# A helical minibinder against a DUF507 family protein

The target is a DUF507 family protein from Nitrospirota, and the sequence used here may be one domain of it. Its binding site is mostly helical, a stretch of nonpolar side chains bordered by charged ones. The 65-residue minibinder covers it with an N-terminal loop and two helices.

Target sequence: MKLAKERVASLSKILVETLLKEGLIASSSKKELLIGKIESVILDDLQVEDRLNAEVREILKGYEKEIDQGNVDYQKMFQMIKKQLIKERNLVV

Starting binder: SNFAVLSPKEKRKLIKVIRQMIGLFRAEVADDSVGDDEKELARRIIKILEKIIASLQREIAAMEN

The two are predicted to dock like this:
């Protein structure tokens, strides 16, 4: 999460600076706007997945007994529920 | 559109640079010295960059039609 934010910020800066250095965009006055737009698009998509994962964990709290009793594979259940929620919400993850 | 301020020419150049970055992330994913968490983050970022390319391509098509 902290690593992801730092990496996305670095990526966004490199993309825009490469475009400016190569003369590929007309104005450096738009530099910070474009960096911010690229960064927010990537971070928003990452945050959607993180929120989805947190929701799946909350759902799995309701199955605590079955997991403890049946030696059920937590990770398998996690992925099944996550996949179902992705389908129900038409998410692209 | 997140990139409405860019001309079609500028969008094509952005796509080119994004593809270069995807190549670097793919090399990272293939690098045995890179940890699993870092590889997973790189795979997630690649998917997002591919979505951005697809969006830019649609915008270019709309602007030139």
């Amino acid at each position: 999460m902290k690593l992801a934010k730092e990496r996305v910020a670095s990526l966004s800066k490199i993309l825009v600076e490469t475009l400016l250095k190569e003369g590929l965009i007309a104005s450096s006055s738009k530099k910070e706007l474009l960096i911010g737009k690229i960064e927010s698009v990537i971070l928003d998509d990452l945050q959607v997945e993180d929120r989805l994962n947190a929701e799946v964990r909350e759902i799995l709290k309701g199955y605590e007994k079955e997991i403890d009793q049946g030696n059920v594979d937590y990770q398998k259940m996690f992925q099944m529920i996550k996949k179902q929620l992705i389908k129900e919400r038409n998410l692209v993850v | 559109s997140n990139f409405a301020v860019l001309s079609p020419k500028e969008k094509r150049k952005l796509i080119k640079v994004i593809r270069q970055m995807i190549g670097l992330f793919r090399a990272e994913v293939a690098d045995d010295s890179v940890g699993d968490d870092e590889k997973e983050l790189a795979r997630r970022i690649i998917k997002i960059l591919e979505k951005i390319i697809a969006s830019l391509q649609r915008e270019i098509a709309a602007m030139e039609n």

All structures and outcomes here come from computation, and no affinity has been measured. Each step makes a substitution in the parent sequence, meaning the best design so far, and only a variant predicted to bind better replaces it.

## Contacts along the two helices

The first step is I48->A, in the binder's second helix, where the isoleucine rests against target residues I42, D45 and L46. In predicted binding, the parent sequence has the advantage and is kept. The variant has no reliable bound structure, but a likely cause is that alanine's methyl group covers too little of this nonpolar patch.

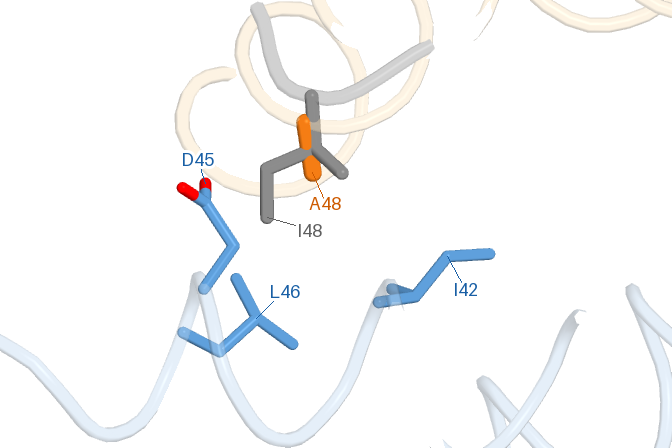
I48->A beside target I42, D45 and L46, with the old side chain in gray, the new one in orange and target residues in blue. These views use one predicted model apiece and draw its polar contacts as dashes; the discussion ignores those that don't recur across predictions.

E10->D shortens a glutamate in the first helix that lies against I25 in a target loop. The variant is predicted to perform far worse than the parent sequence, so E10 stays. Its placement on the target is uncertain. Because aspartate keeps the charge, the loss suggests that reach or helix preference matters here.

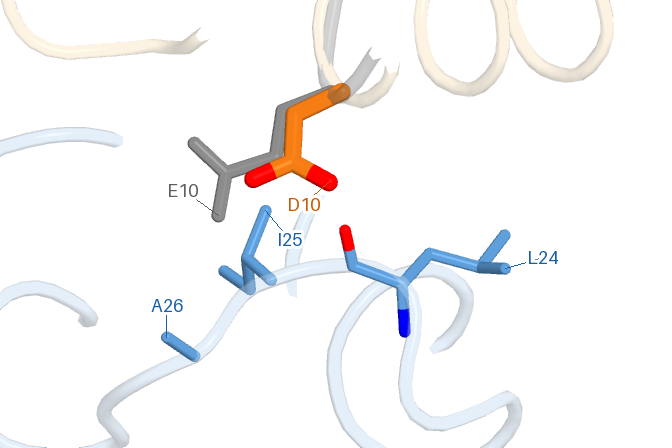
E10->D, laid onto the earlier design's pose, with target L24, I25 and A26.

E28->K reverses the charge of a first-helix residue that forms a salt bridge with target R7. With this substitution, predicted binding declines sharply, and the variant is dropped. No dependable complex emerges, though lysine would be expected to repel the arginine that glutamate attracts.

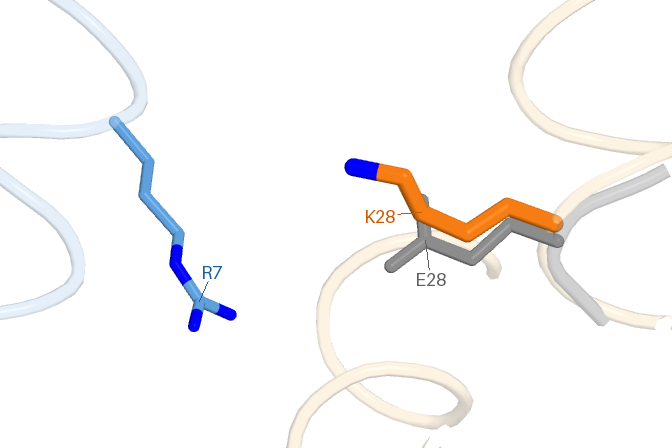
E28->K near target R7.

In the second helix, R44->K replaces an arginine that touches target L46, hydrogen bonds to its backbone and forms salt bridges with target E49 and D50. Next to the parent sequence, the variant is predicted to bind worse, so R44 remains. The lysine's contacts cannot be assigned with confidence. Its single amino group probably cannot serve as many partners as arginine's broad guanidinium group.

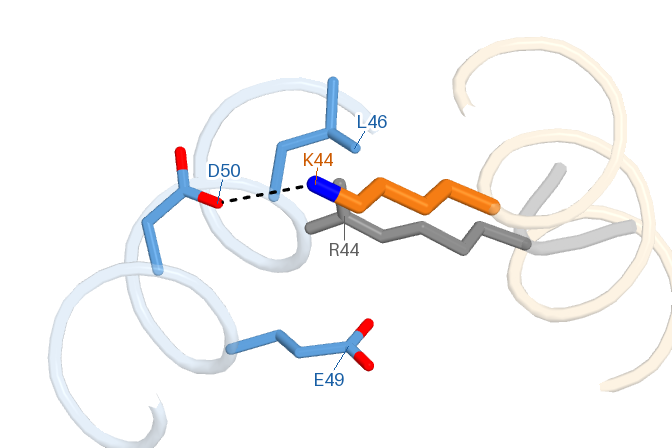
R44->K with target L46, E49 and D50.

E10->Y puts an aromatic ring where the binder's glutamate meets target I25. It renders the binder much less potent in the prediction and is set aside. The binding geometry is unresolved, but alongside the aspartate result, it suggests that neither charge nor bulk alone replaces glutamate.

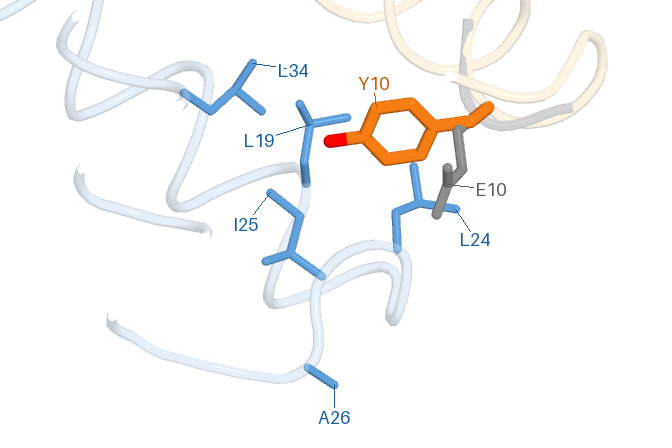
E10->Y among target L19, L24, I25, A26 and L34.

E10->I offers the same neighbor, target I25, a branched aliphatic partner. The computed comparison favors the parent sequence, which keeps E10. This variant also lacks a trustworthy pose. Taken together, the substitutions here suggest a need for glutamate's combination of a flexible stem and a charged tip.

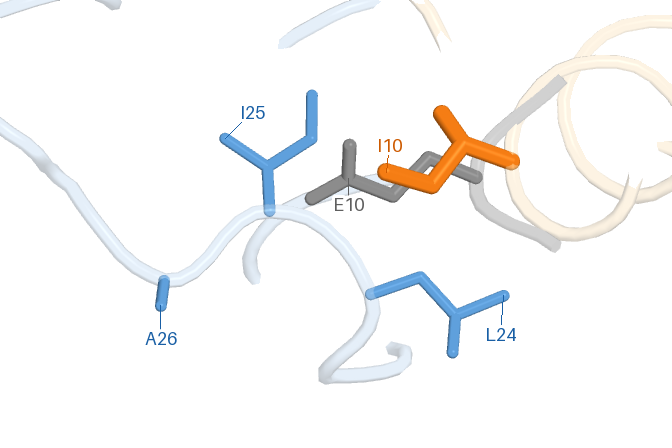
E10->I with target L24, I25 and A26.

E38->W changes a second-helix glutamate that, like binder E28, pairs with target R7. The variant is expected to perform worse than the parent sequence and is not kept. Where the tryptophan sits is unclear, but losing the salt bridge is a plausible cost.

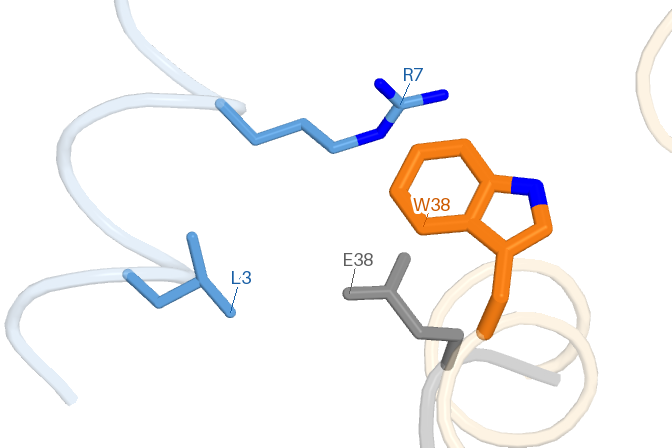
E38->W near target L3 and R7.

E28->D keeps the negative charge that pairs with target R7 but shortens the side chain by one carbon. Modelled binding falls steeply, and the parent sequence stands. With no secure structure to inspect, the reason is an inference: since both lysine and aspartate fare badly, the position seems to need an acid long enough to reach the arginine.

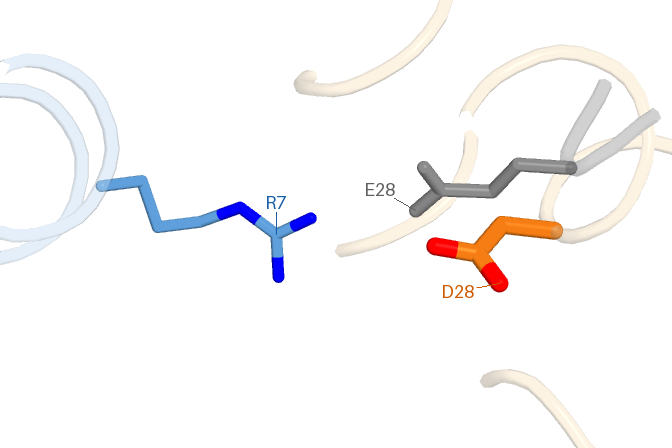
E28->D beside target R7.

## The nonpolar center

M21->Y alters the middle of the first helix, where methionine nestles against target L11, I14 and L15. The variant is predicted to bind better and becomes the parent sequence. Tyrosine touches the same target residues, while binder V5 gains a contact with target K30. The ring may seat the binder a little differently, although the local contacts alone do not explain the gain.

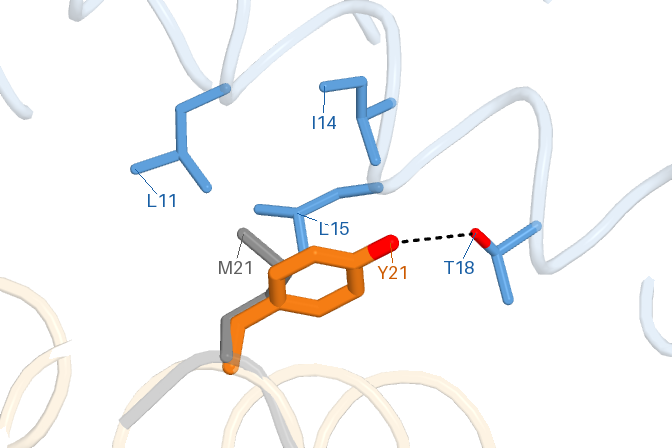
M21->Y with target L11, I14, L15 and T18.

I45->Q puts a polar amide in place of a second-helix isoleucine that only grazes target R7 and L11. It makes the binder far weaker in the prediction, so I45 is retained. The variant cannot be placed reliably. So light a contact hardly accounts for the loss; the isoleucine may help hold the binder's helices together, or glutamine may be costly to bury here.

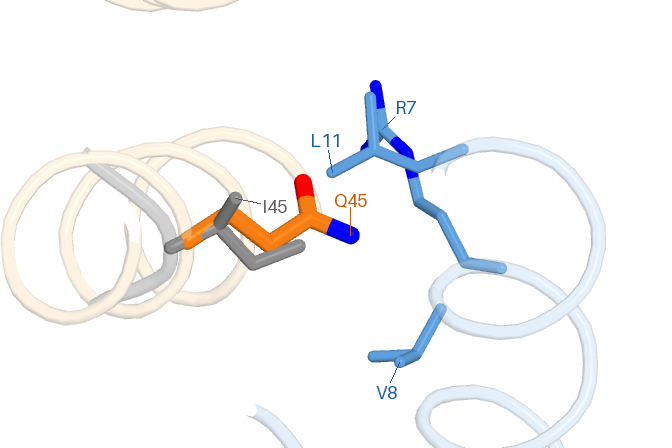
I45->Q, laid onto the earlier design's pose, with target R7, V8 and L11.

## The outer positions and the N-terminal loop

K47->D reverses a charge in the second helix, at a lysine with no persistent target contact. The predicted advantage goes to the parent sequence, which is kept. Aspartate makes no lasting contact either, so contacts do not explain the result. Its low helix propensity or the change in overall charge could be responsible.

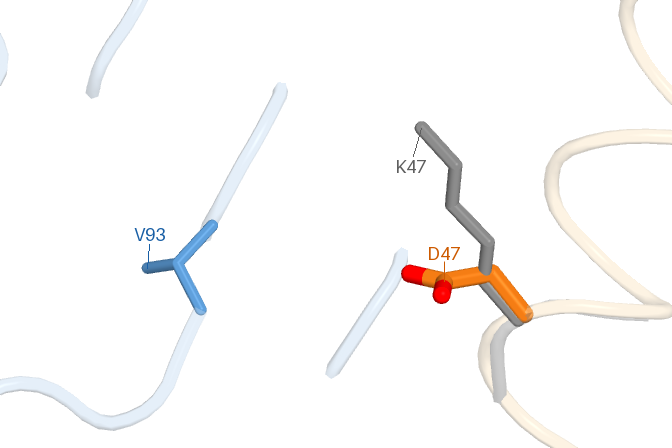
K47->D with target V93.

Near the end of that helix, I60->L exchanges an isoleucine that stays clear of the target for its isomer. The variant performs worse in the model and is discarded. Leucine also stays clear, while binder F3 gains a contact with target K37 and binder V5 loses its contact with target K30. This hints at an indirect effect on the binder's loop.

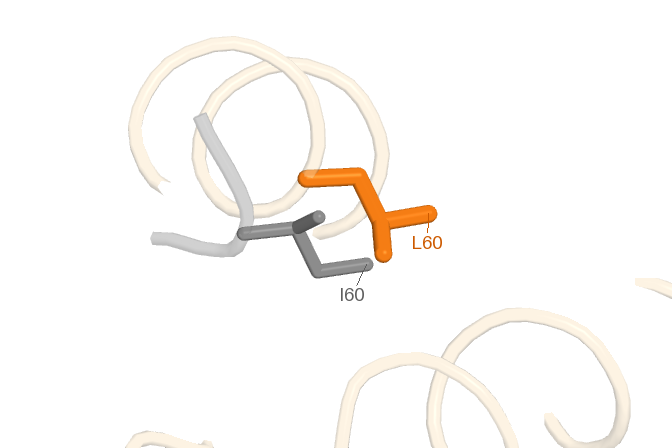
I60->L, with no target residue close enough to be drawn.

N2->L changes the loop itself, where asparagine leans on target V41. When it is introduced, predicted binding drops greatly, so N2 stays. No convincing pose is found. Leucine might seem a natural partner for valine, but asparagine may support a local backbone shape that leucine does not.

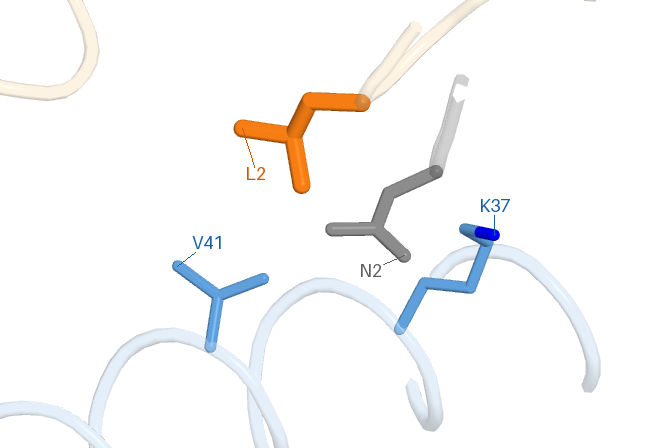
N2->L near target K37 and V41.

## The first helix and its adjoining loop

Y21->S replaces the binder's ring against target L11, I14 and L15 with a small polar side chain. Compared with the parent sequence, the variant is predicted to bind better, and S21 is carried forward. Serine only brushes target L11 and L15. Since tyrosine outranks methionine and serine outranks tyrosine, neither size nor nonpolar contact explains the order. Both have a hydroxyl group, but no hydrogen bond to the target appears for either.

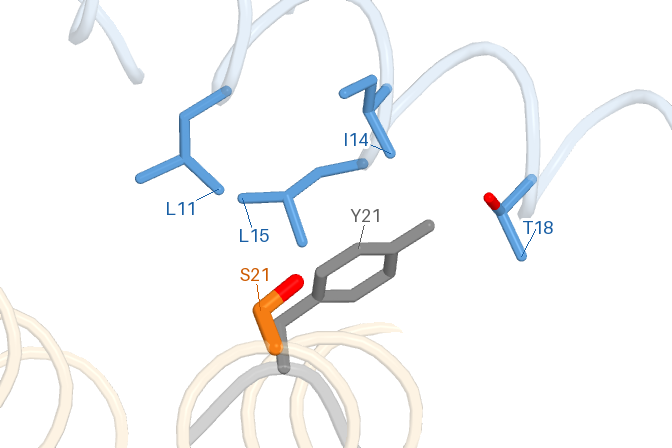
Y21->S with target L11, I14, L15 and T18.

L6->M gives the binder's loop a more flexible side chain where leucine sits against target L34. It leaves predicted potency about the same, and the parent sequence keeps L6. Methionine makes only a glancing contact with target L34, and binder E10 no longer lies against target I25. These modest losses of packing appear tolerable.

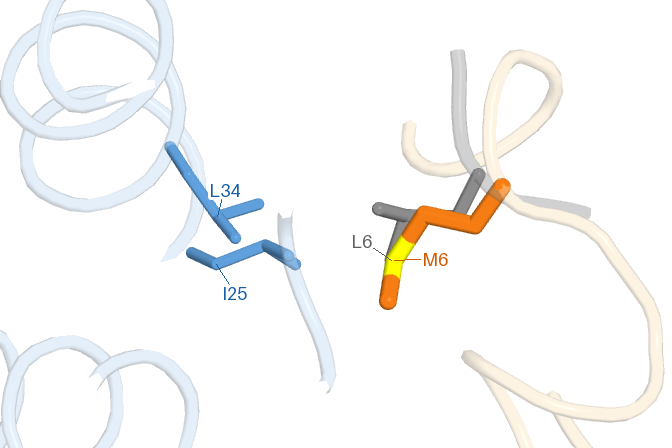
L6->M beside target I25 and L34.

K13->G removes a first-helix side chain that lies along target L24. In computed binding the advantage goes to the variant, which becomes the parent sequence. Glycine scarcely reaches target L19 and L24, but binder K16 gains a salt bridge with target E22. Although glycine usually destabilizes helices, removing the lysine may let this one settle where that charge pair can form.

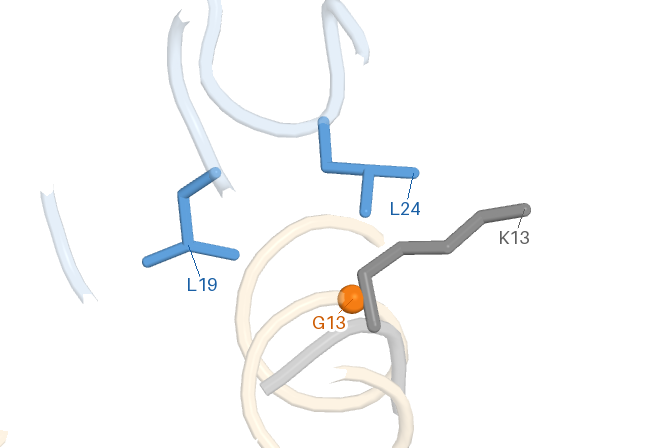
K13->G with target L19 and L24.

K16->F puts an aromatic ring in place of the binder lysine now paired with target E22. The variant is predicted to perform on par with the parent sequence, so K16 remains. The salt bridge is gone, and phenylalanine just skims target L24. Either that light contact compensates, or the bridge contributes little and is not the main reason for the preceding gain.

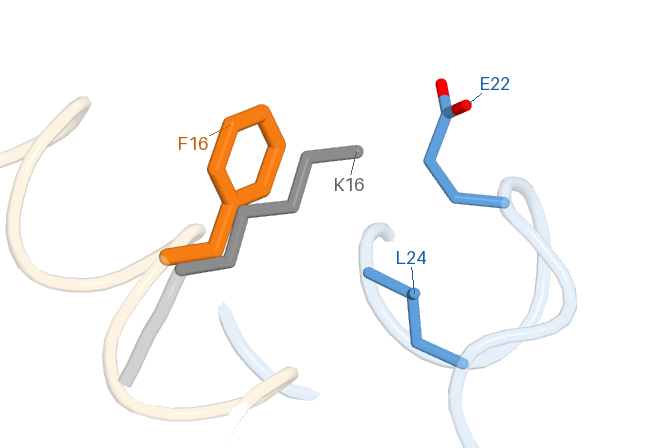
K16->F near target E22 and L24.

## The contact face of the second helix

I48->A is now made in a parent sequence carrying G13 and S21, with the isoleucine still against target I42, D45 and L46. Predicted binding holds steady, and I48 is kept. Alanine retains the contact with target D45, while binder F3, I45 and L49 gain contacts with target K37, R7 and I42, respectively. Binder L41 loses target L46, and binder R44 loses its salt bridges to target E49 and D50. The same substitution is unfavorable in the starting design, so the changes in the first helix may allow the interface to rearrange and absorb it.

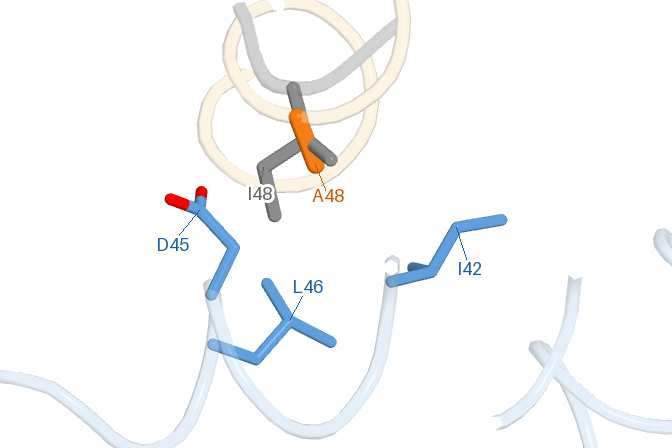
I48->A in the current parent sequence, with target I42, D45 and L46.

## The interface as a whole

The best design of the series carries K13->G/M21->S and is predicted to bind far better than the start, with a confidently modelled interface.

Final binder: SNFAVLSPKEKRGLIKVIRQSIGLFRAEVADDSVGDDEKELARRIIKILEKIIASLQREIAAMEN

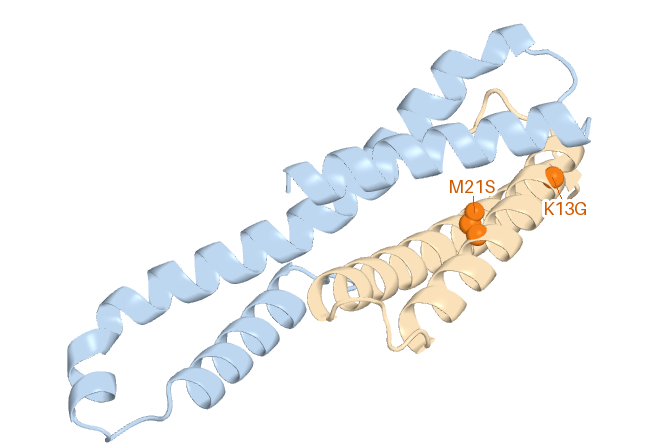
The final complex, with the target in pale blue, the binder in pale orange and side chains that differ from the start as orange spheres.

The predictions favor long charged side chains around the edge of the site. Binder E28 and E38 pair with target R7, and binder R44 reaches target E49, D50 and the backbone of L46. Binder E10 outranks every replacement tried; in the final model it touches target I25, hydrogen bonds to the backbone of target A26 and pairs with target K30. Binder K51 engages target D45 and V92, although it is untested.

Between these anchors, the models place nonpolar binder residues L14, V17, I18, F25, L41, L49 and I52 over the target's helices, and F3 against target I38; these too are untested. The predictions favor keeping isoleucine at binder positions 45 and 60, lysine at 47 and asparagine at 2, while the value of I48 depends on the surrounding sequence. They prefer glycine at 13 and serine at 21, and tolerate methionine at 6 and phenylalanine at 16.

The changes to avoid, by these predictions, are shortening or replacing the anchoring glutamates, trading binder R44 for lysine and putting a polar amide at 45. Added nonpolar bulk is no dependable route to better predicted binding, and a position with little target contact is not necessarily free to change.